# Two Helices Against a Methyltransferase Surface: A Case Study in Interface Design

## The target

The target is an archaeal protein annotated as ubiquinone biosynthesis O-methyltransferase; enzymes of this kind transfer methyl groups to oxygen atoms. The sequence used here may be one domain of it.

Target sequence: MRSPIYWSGWAYRAAMHAVHGKSLGRRYAHITGFISKGDRVLDVGCGTGTLQSHLKGNEYLGIDLNEDFIRYAKGKKRNVEVRDALKFRNYGDYDVCVMMDFLHHINPKHGGFVKRVLSQVKKKVIICEPFEVPGRHSLAKKFINFIDDDGMNHSGEWMEKGELIRFYEGLHPARIDEISQAVIAVIETKNNGNGGGHNGHRRAPETDSLKT

Every structure and every ranking described below was computed, with binding judged from modelled complexes; nothing was measured in the laboratory.

## The site and the starting design

The binding site has three parts. The first is a stretch of target helix near the N-terminus, where W7, W10, A11, A14, A15 and A18 offer an aromatic and small nonpolar surface, with K22 further along. The second is polar and charged: T48, T50, D68, R71, Y72, K76 and R78. The third is another nonpolar patch, built around L139, F143, F146 and I147, with the acidic D149 and D150 close by.

The binder is a minibinder of 74 residues, whose two helices supply the interface.

Starting design: LEVPEINAGPDTTLDELKEQLHAVLDVYFDAIEELDELDDEEADERTEEELEVLETMVAAQREVSAREAAEAAA

In silico complex, binder last:
């Protein structure tokens, strides 16, 4: 079923993300700005599937290993499944793949994983990762120490900001944006043959501080 | 936050513990969903309570896992 380690690790990560909750809504608003009406969306490491509630009725699937997140999300009528993203094979069925707060859980496989997804997804991959911020809440640090007291090294340490940006730059993103305490990259795929059909229906002029 | 208490006495069954765990998880996840509406000071204060709920959640999960392991070994 699920292991205690995976459940504790996801609960720990959700709590740490929530500690900085002042940025969550803004992250969703920013990400959904790159998703067109009619796009099929895959949400990798979806947690409770909150991204779906910010979409405009897009076809959506959220996948996560944590059964407790998925139980809750299904109670909210979100379209989610318990799935291992490393074993999932249907990335090519989706226009957009979103990875919020996911990649730090699969280090060091994260680079190879993202490149595999980019080779399959039709339009783009959107990655949102938090980064370490010096001087975080002392209560959050107490909780991290409490969790670590059982001797489990929960994978997925957050990257330093510079390291995260260098990782994104190696993916040749169309853009990188910092939103509060996260950095968001949008990487257009080459699977449509024209150098990234960014939204397919958009014209470049008004939405593009990116005229090049 | 109204946090359900966890009662893991010798008479508590595994199913009862799982139900208690789910009740705490629902409180926690509802609280996370509400964070978008808080300003920074409110979020910091709310986080203290959420960490206590999360500690309760972790303790409940550890007890469930220990009993599941004991049942598998039998």
């Amino acid at each position: 079923m699920r292991s205690p380690i995976y459940w504790s690790g996801w609960a720990y990560r959700a709590a740490m993300h929530a500690v900085h909750g002042k940025s969550l809504g803004r992250r969703y608003a920013h990400i959904t700005g790159f998703i067109s009406k009619g796009d099929r969306v895959l949400d990798v490491g979806c947690g409770t599937g909150t991204l779906q509630s910010h979409l405009k009725g897009n076809e959506y699937l959220g996948i996560d290993l944590n059964e407790d997140f998925i139980r809750y999300a299904k109670g909210k009528k979100r379209n989610v499944e318990v799935r291992d993203a490393l074993k999932f094979r249907n990335y090519g069925d989706y226009d957009v793949c979103v990875m919020m707060d996911f990649l730090h859980h699969i280090n060091p496989k994260h680079g190879g994983f993202v490149k595999r997804v980019l080779s399959q997804v039709k339009k783009k991959v959107i990655i949102c990762e938090p980064f370490e911020v010096p001087g975080r809440h002392s209560l959050a640090k107490k909780f991290i120490n409490f969790i670590d007291d059982d001797g489990m090294n929960h994978s997925g340490e957050w990257m330093e900001k510079g390291e995260l940006i260098r990782f994104y730059e190696g993916l040749h993103p169309a853009r990188i944006d910092e939103i509060s305490q996260a950095v968001i990259a949008v990487i257009e795929t080459k699977n449509n043959g024209n150098g990234g059909g960014h939204n397919g229906h958009r014209r470049a002029p008004e939405t593009d501080s990116l005229k090049t | 936050l109204e946090v359900p208490e966890i009662n893991a006495g010798p008479d508590t069954t595994l199913d009862e513990l799982k139900e208690q765990l789910h009740a705490v998880l629902d409180v926690y996840f509802d609280a996370i969903e509400e964070l978008d509406e808080l300003d920074d000071e409110e979020a910091d204060e709310r986080t203290e309570e959420e960490l206590e709920v999360l500690e309760t959640m972790v303790a409940a999960q550890r007890e469930v896992s220990a009993r599941e392991a004991a049942e598998a070994a039998a």

In its modelled complex, binder helix 1 faces the polar part of the site. Binder D26 pairs with target R71, D30 with K76, and E33 with R78. Binder helix 2 lies largely over the nonpolar surfaces, with L51, L54 and M57 among its contact residues. Each variant below changes one binder residue and is compared with the current lead, the best design up to that point.

## I32→V

Binder residue 32 sits in helix 1, facing the target's alanine-rich helix. In the starting design, I32 made only slight contact with target A14 and A18. The swap trims the side chain while keeping it nonpolar.

The variant ranked higher and became the current lead. V32 now lay against target H17. Elsewhere, the backbone of binder H22 gained a hydrogen bond to target R71, while D40 lost its contact with K22. The smaller side chain may simply fit this close-set surface better.

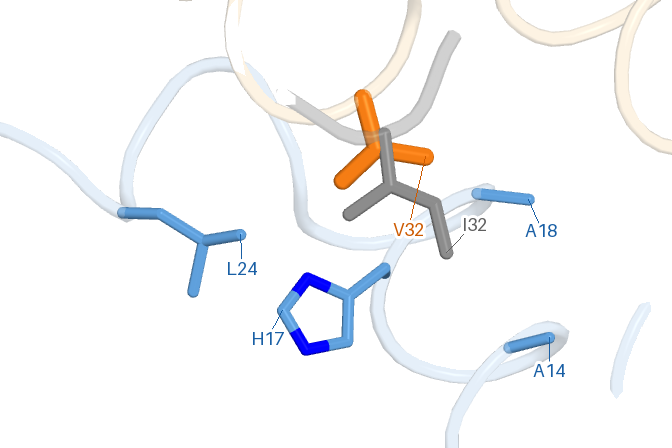
The I32→V swap, with the old side chain in gray, the new one in orange and target residues A14, H17, A18 and L24 in blue. Throughout, dashed lines are the polar contacts of just the one model drawn; the text follows the consensus of the predictions, so the two can differ.

## Q61→L

Q61, in binder helix 2, rested against target W7. This swap replaces a polar side chain with a nonpolar one of similar size.

It was a far poorer predicted binder, and the current lead stayed in place. The model gave no reliable placement for the variant, so L61's contacts cannot be read. Leucine can also pack against tryptophan, so the old contact does not explain the size of the drop.

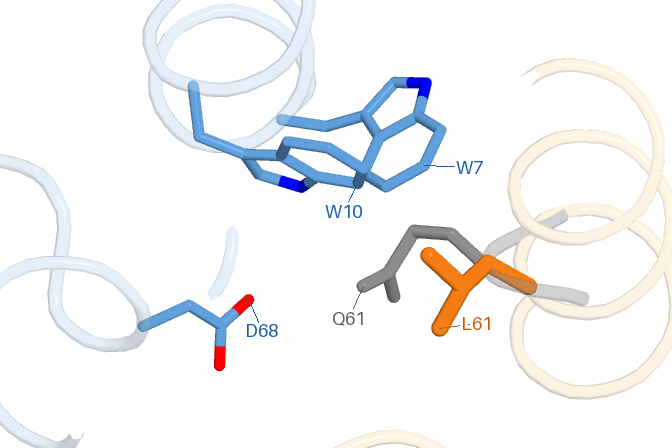
The Q61→L swap laid onto the earlier design's pose, with target residues W7, W10 and D68.

## Y28→D

Y28 belongs to binder helix 1, where its ring lay against target A14. The swap puts a small, negatively charged side chain in place of a large aromatic one.

Predicted affinity decreased sharply, and the variant was set aside. Its pose was too uncertain to show what D28 touches. A likely reason is that aspartate gives up the tyrosine's broad nonpolar surface and brings a charge to a spot lined by alanine.

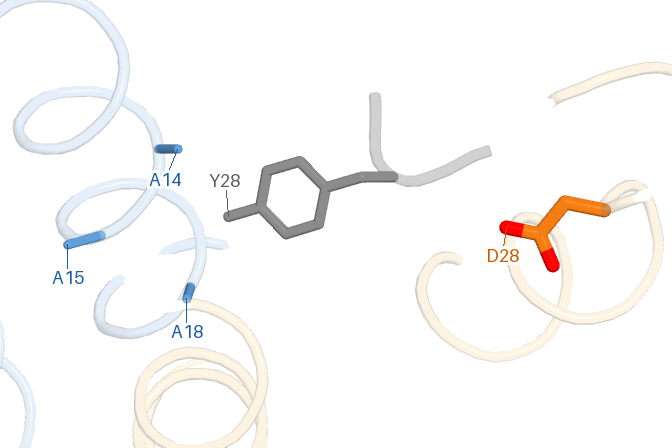
The Y28→D swap laid onto the earlier design's pose, with target residues A14, A15 and A18.

## D30→Y

D30, also in binder helix 1, hydrogen-bonded to target Y72 and formed a salt bridge with target K76. Tyrosine is larger and keeps a polar hydroxyl, but carries no negative charge.

The swap was computed to be unfavorable, and the lead did not change. No dependable arrangement emerged for Y30. The lost charge probably matters, since a neutral tyrosine cannot replace the salt bridge to the lysine.

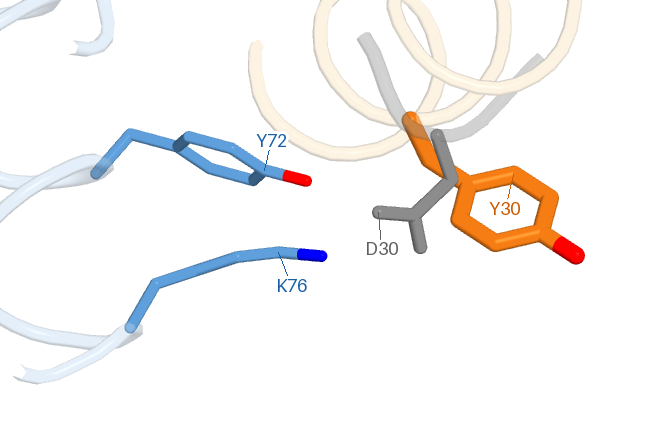
The D30→Y swap, with target residues Y72 and K76.

## E33→L

One helical turn along from D30, E33 hydrogen-bonded to target T50, packed against T50 and Y72, and formed a salt bridge with R78. Leucine has a comparable size but neither charge nor hydrogen-bonding groups in its side chain.

This variant ranked far lower than the current lead, which was retained. The model did not settle on a trustworthy pose. The likely cost is the loss of both polar interactions, neither of which leucine can make.

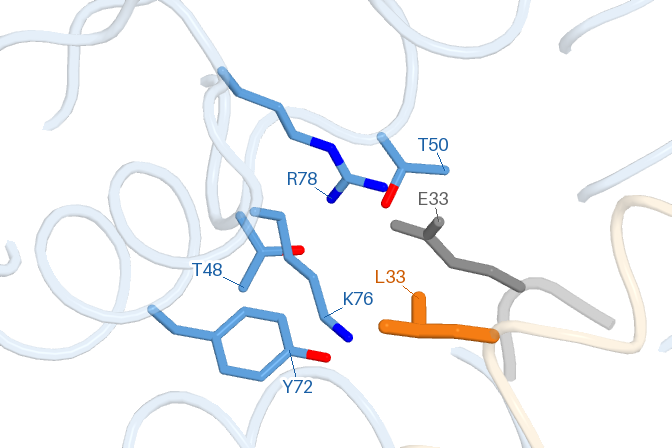
The E33→L swap, with target residues T48, T50, Y72, K76 and R78.

## R62→L

R62 lies in binder helix 2, at the edge of the nonpolar patch. It packed against target D150 and formed a salt bridge with it. The swap removes the positive charge.

The result was a poorer predicted binder, so the lead carried on unchanged. L62 had no well-defined placement. Leucine cannot keep the salt bridge, which may contribute, but this result alone does not show that the bridge is essential.

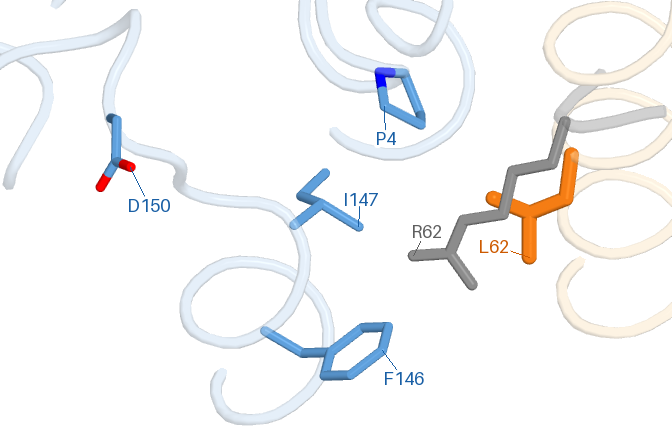
The R62→L swap, with target residues P4, F146, I147 and D150.

## D40→L

D40 sits near the start of binder helix 2 and came only marginally close to target K22. The swap exchanges an acidic side chain for a nonpolar one.

Predicted affinity decreased, and D40 was kept. The variant's pose was unclear, leaving no new contacts to describe. Losing a negative charge in the neighborhood of a lysine is a plausible reason, though the original contact was slight.

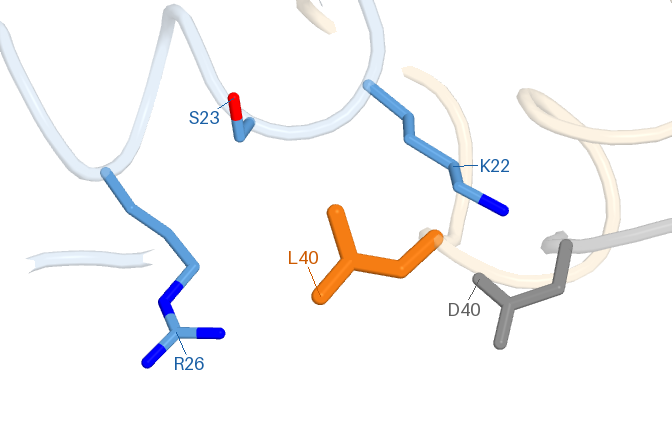
The D40→L swap laid onto the earlier design's pose, with target residues K22, S23 and R26.

## R62→H

Position 62 was tried again, this time with histidine. In the current lead, R62 still packed against target D150 and held its salt bridge there.

The variant ranked about level with the lead and was not carried forward. H62 turned to a different neighbor, packing against target W7. Contact between its aromatic ring and the tryptophan may have made up for the lost salt bridge.

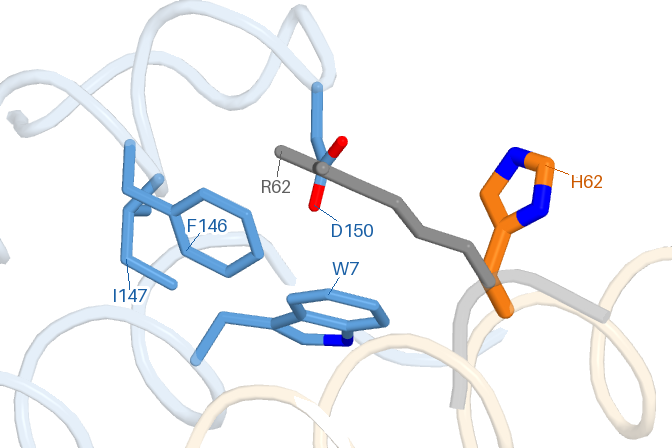
The R62→H swap, with target residues W7, F146, I147 and D150.

## M57→E

M57, in binder helix 2, packed against target W10. The swap introduces a negative charge in place of a flexible, nonpolar side chain.

The variant ranked lower, and M57 stayed. E57 could not be placed with confidence. A charged group is probably a poor match for the aromatic surface that methionine had covered.

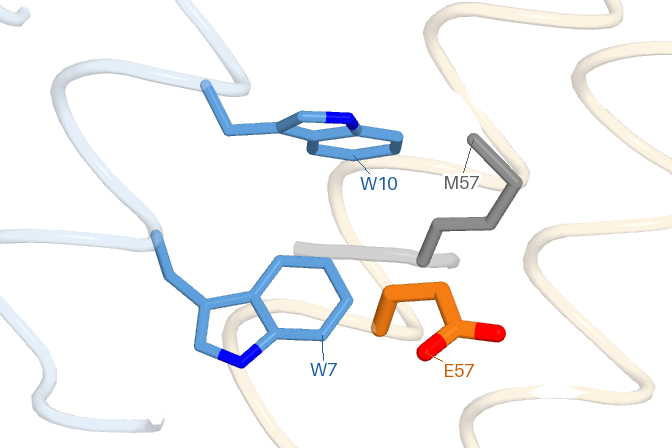
The M57→E swap, with target residues W7 and W10.

## L51→F

L51 occupies the middle of the nonpolar face of binder helix 2, where it packed against target A18 and L139. Phenylalanine keeps the character of the site but adds bulk.

The two designs were computed to be nearly equal, so the lead was kept. F51 retained both contacts and added A140 and F143. Binder D36 also packed against target Y28 and hydrogen-bonded to target H54, while binder D40 formed a salt bridge with target R26. The contacts do not explain why these additions brought no gain.

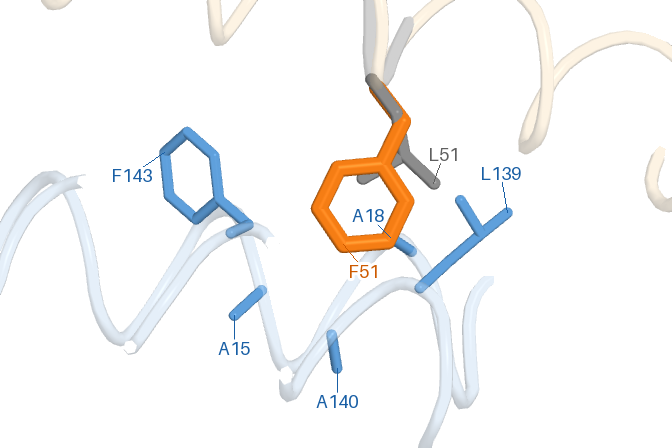
The L51→F swap, with target residues A15, A18, L139, A140 and F143.

## L54→R

L54, in binder helix 2, packed against target W10, A14, A15 and F143. The swap puts a long, positively charged side chain in this nonpolar setting.

Predicted affinity was essentially unchanged, and the lead remained. R54 made no lasting contact with the target. Binder V32 also lost its packing on H17, and V58 its packing on W7. The contacts leave this result unexplained: a loss of packing would ordinarily suggest a lower rank.

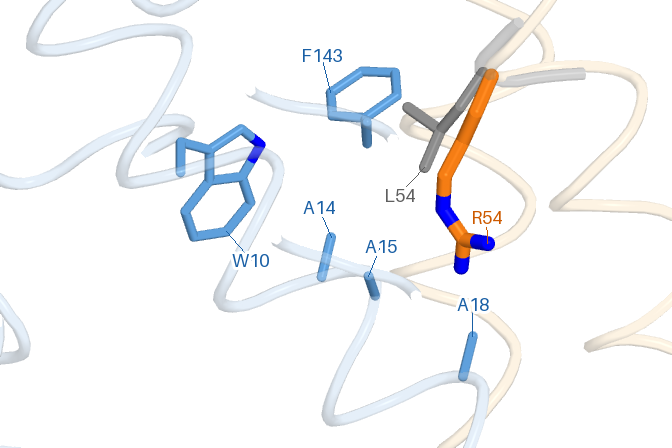
The L54→R swap, with target residues W10, A14, A15, A18 and F143.

## E50→L

E50 lies on binder helix 2 and only grazed target A18, with no charged partner listed. The swap replaces its acidic side chain with a nonpolar one.

This was a far better predicted binder and became the current lead, now carrying V32 and L50 together. L50 packed against A18. Binder L21 gained contact with W7, V32 with A18, and D36 with K22, while V58 lost its contacts with W7 and F143. A nonpolar side chain likely suits the alanine better than an unpaired charge does.

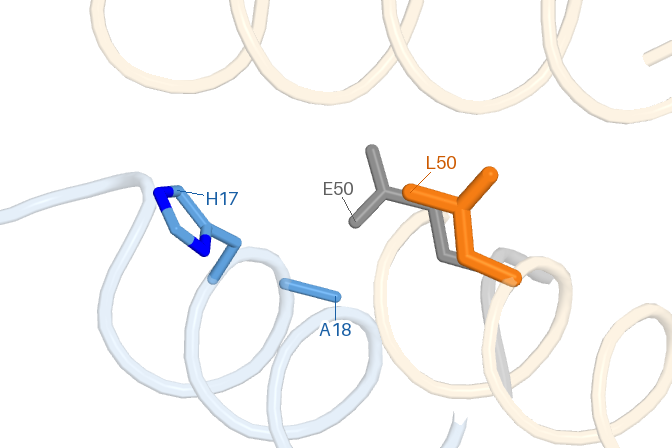
The E50→L swap, with target residues H17 and A18.

## R62→E

In the new lead, R62 had shifted: its side chain hydrogen-bonded to the backbone of target F146 and I147 and packed against I147. The swap reverses its charge.

The variant was ranked about the same, and R62 was retained. E62 instead hydrogen-bonded to target Y6 and packed against it. The backbone of binder L38 gained a hydrogen bond to K22, while D36 lost its packing there. Position 62 may tolerate different polar side chains because each finds its own neighbors.

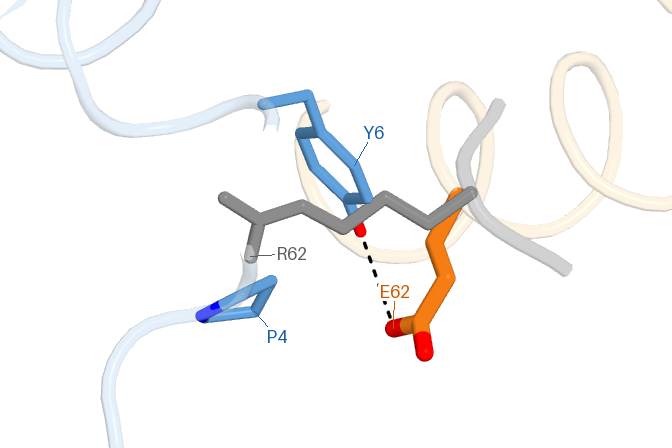
The R62→E swap, with the old binder laid onto the new pose and target residues P4 and Y6.

## E33→L on the newer lead

The swap at E33 was repeated in the presence of V32 and L50. Here E33 again hydrogen-bonded to target T50, packed against it and formed a salt bridge with R78.

Once more the variant ranked far lower, and the lead stood. L33 again lacked a reliable pose. The same inference holds in this background: leucine cannot supply the charge or the hydrogen bond.

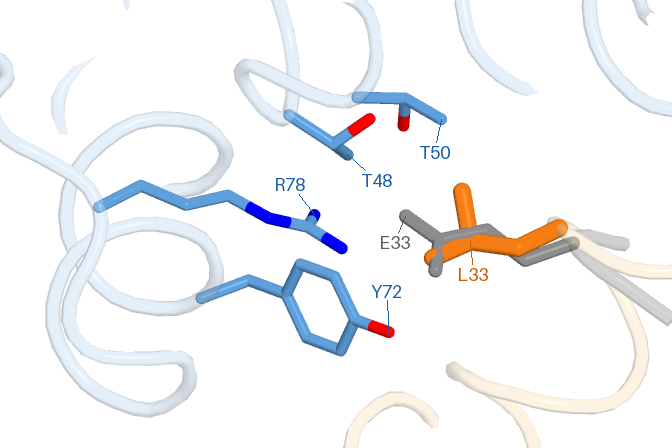
The E33→L swap laid onto the earlier design's pose, with target residues T48, T50, Y72 and R78.

## E55→Y

E55, on binder helix 2, packed against target F143 and F146 despite its charge. Tyrosine offers an aromatic ring in its place.

The swap made little difference to predicted affinity, and E55 was kept. Y55 packed against F146 but not F143. Binder R62 gained contact with F146, and T47 lost contact with A18. This mixture of gains and losses may account for the even result.

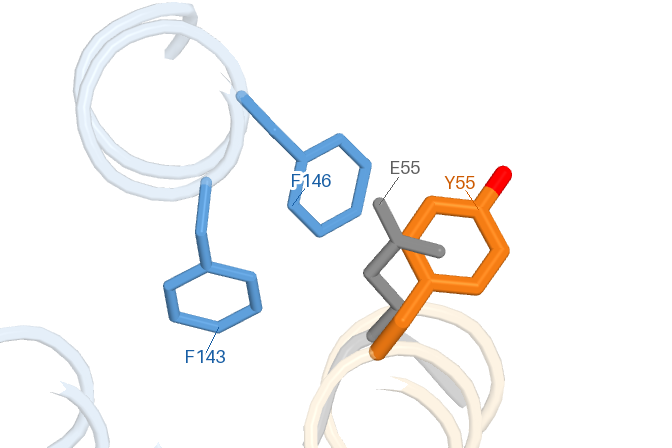
The E55→Y swap, with target residues F143 and F146.

## L25→Q

L25, in binder helix 1, packed against target W10. The swap gives up a nonpolar side chain for a polar, uncharged one.

It was computed to be favorable, and the variant became the current lead, with Q25 joining V32 and L50. Q25 hydrogen-bonded to target D68 and R71 and packed against D68. The backbone of binder L38 bonded to K22, the side chain of T47 bonded to the backbone of A18, and V58 packed against W7. Binder L21 lost W7, and R62 lost I147. Glutamine's ability to hydrogen-bond with charged neighbors is the likely advantage.

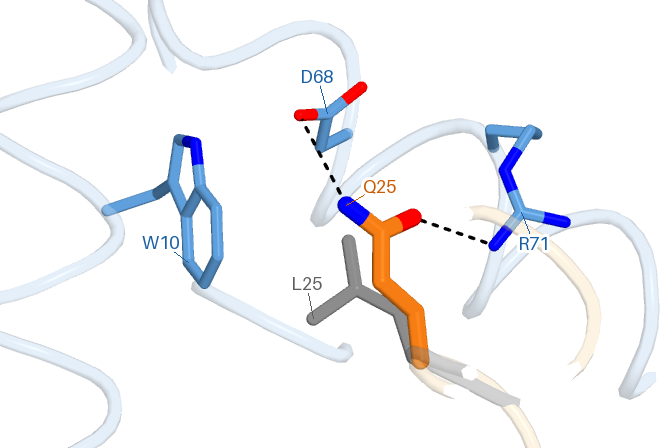
The L25→Q swap, with target residues W10, D68 and R71.

## K18→I

K18 lies early in binder helix 1 and had no lasting contact with the target. The swap turns a charged side chain into a nonpolar one.

The variant and the lead were predicted to be about equal, so K18 stayed. I18 made no steady contact either, though V58 lost its packing on W7. The position's distance from the interface probably explains the small effect.

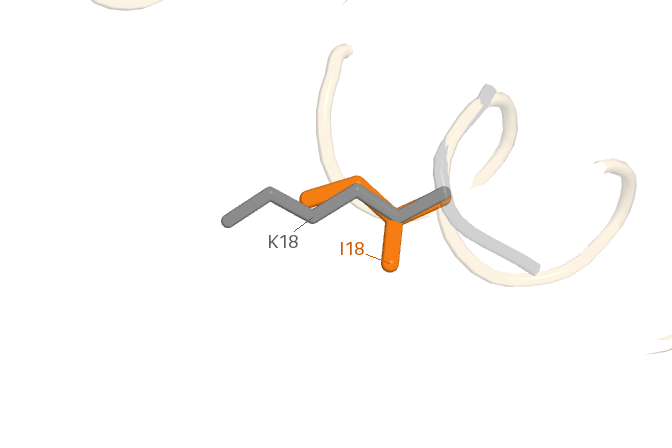
The K18→I swap, at a position with no target residue close enough to be drawn.

## L54→Y

In the current lead, L54 packed against target W10, A14, A15 and F143. The swap brings a larger aromatic side chain with a hydroxyl group.

The variant ranked lower and was not adopted. Y54 hydrogen-bonded to the backbone of A11 and packed against A11, A15, F143, F146 and I147. Binder Q61 gained contact with R2, but L51 lost A15 and E55 lost F143. The contacts do not account for the lower rank, since Y54 itself was well engaged.

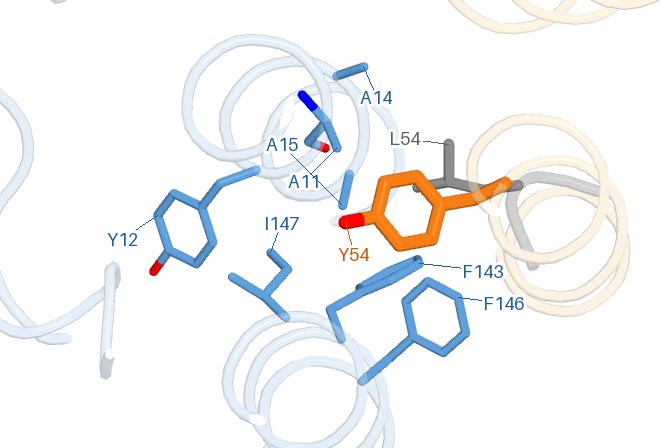
The L54→Y swap, with target residues A11, Y12, A14, A15, F143, F146 and I147.

## The overall best design

The best-ranked design combines I32→V, E50→L and L25→Q. It is a far better predicted binder than the starting design, and its modelled interface is confident. Whether it binds in reality is unknown.

Overall best sequence: LEVPEINAGPDTTLDELKEQLHAVQDVYFDAVEELDELDDEEADERTEELLEVLETMVAAQREVSAREAAEAAA

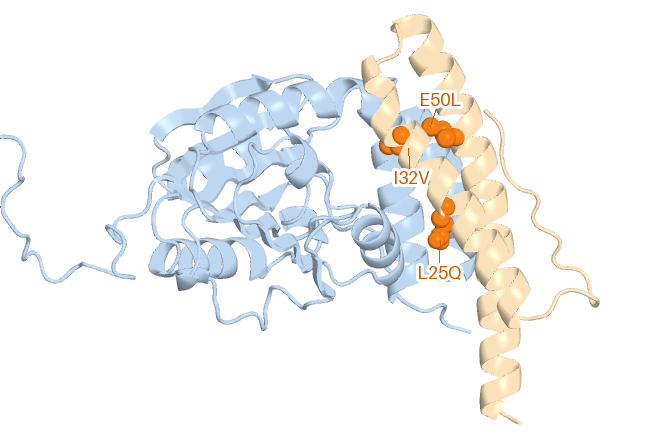
The whole complex, with the target in pale blue, the binder in pale orange and the side chains that differ from the starting design as orange spheres.

## What this target wants from a binder

The predictions favor a polar, largely acidic face on binder helix 1. E33 is the best supported: replacing it with leucine was strongly unfavorable in two backgrounds, consistent with a need for a partner to target T50 and R78. D30 should stay acidic, opposite K76. D26 pairs with R71 in the final model, but was never varied. At position 25, glutamine is preferred over leucine, beside D68 and R71.

Against the target's alanine-rich helix, the predictions favor side chains matched in size and polarity. Y28 is worth keeping, as aspartate was far worse there. Valine is preferred to isoleucine at 32, and leucine to glutamate at 50. M57 should not become glutamate beside the tryptophans.

Adding nonpolar surface is not a general remedy. Leucine was unfavorable at 33, 40, 61 and 62, though the reason at 61 is unclear. Nor is more contact always better: phenylalanine at 51 brought no gain, and tyrosine at 54 ranked lower despite broad packing. Arginine at 54 was tolerated, so that position's needs remain unsettled.

Some positions leave room for choice. Position 62 accepted histidine or glutamate in place of arginine, 55 accepted tyrosine, and 18 accepted isoleucine. These were tested in particular backgrounds, and combining them could change the outcome. The safest course the predictions suggest is to preserve the acidic pairings of helix 1, keep nonpolar side chains at 50 and 57, and avoid placing charge against the aromatic and alanine surface without a partner.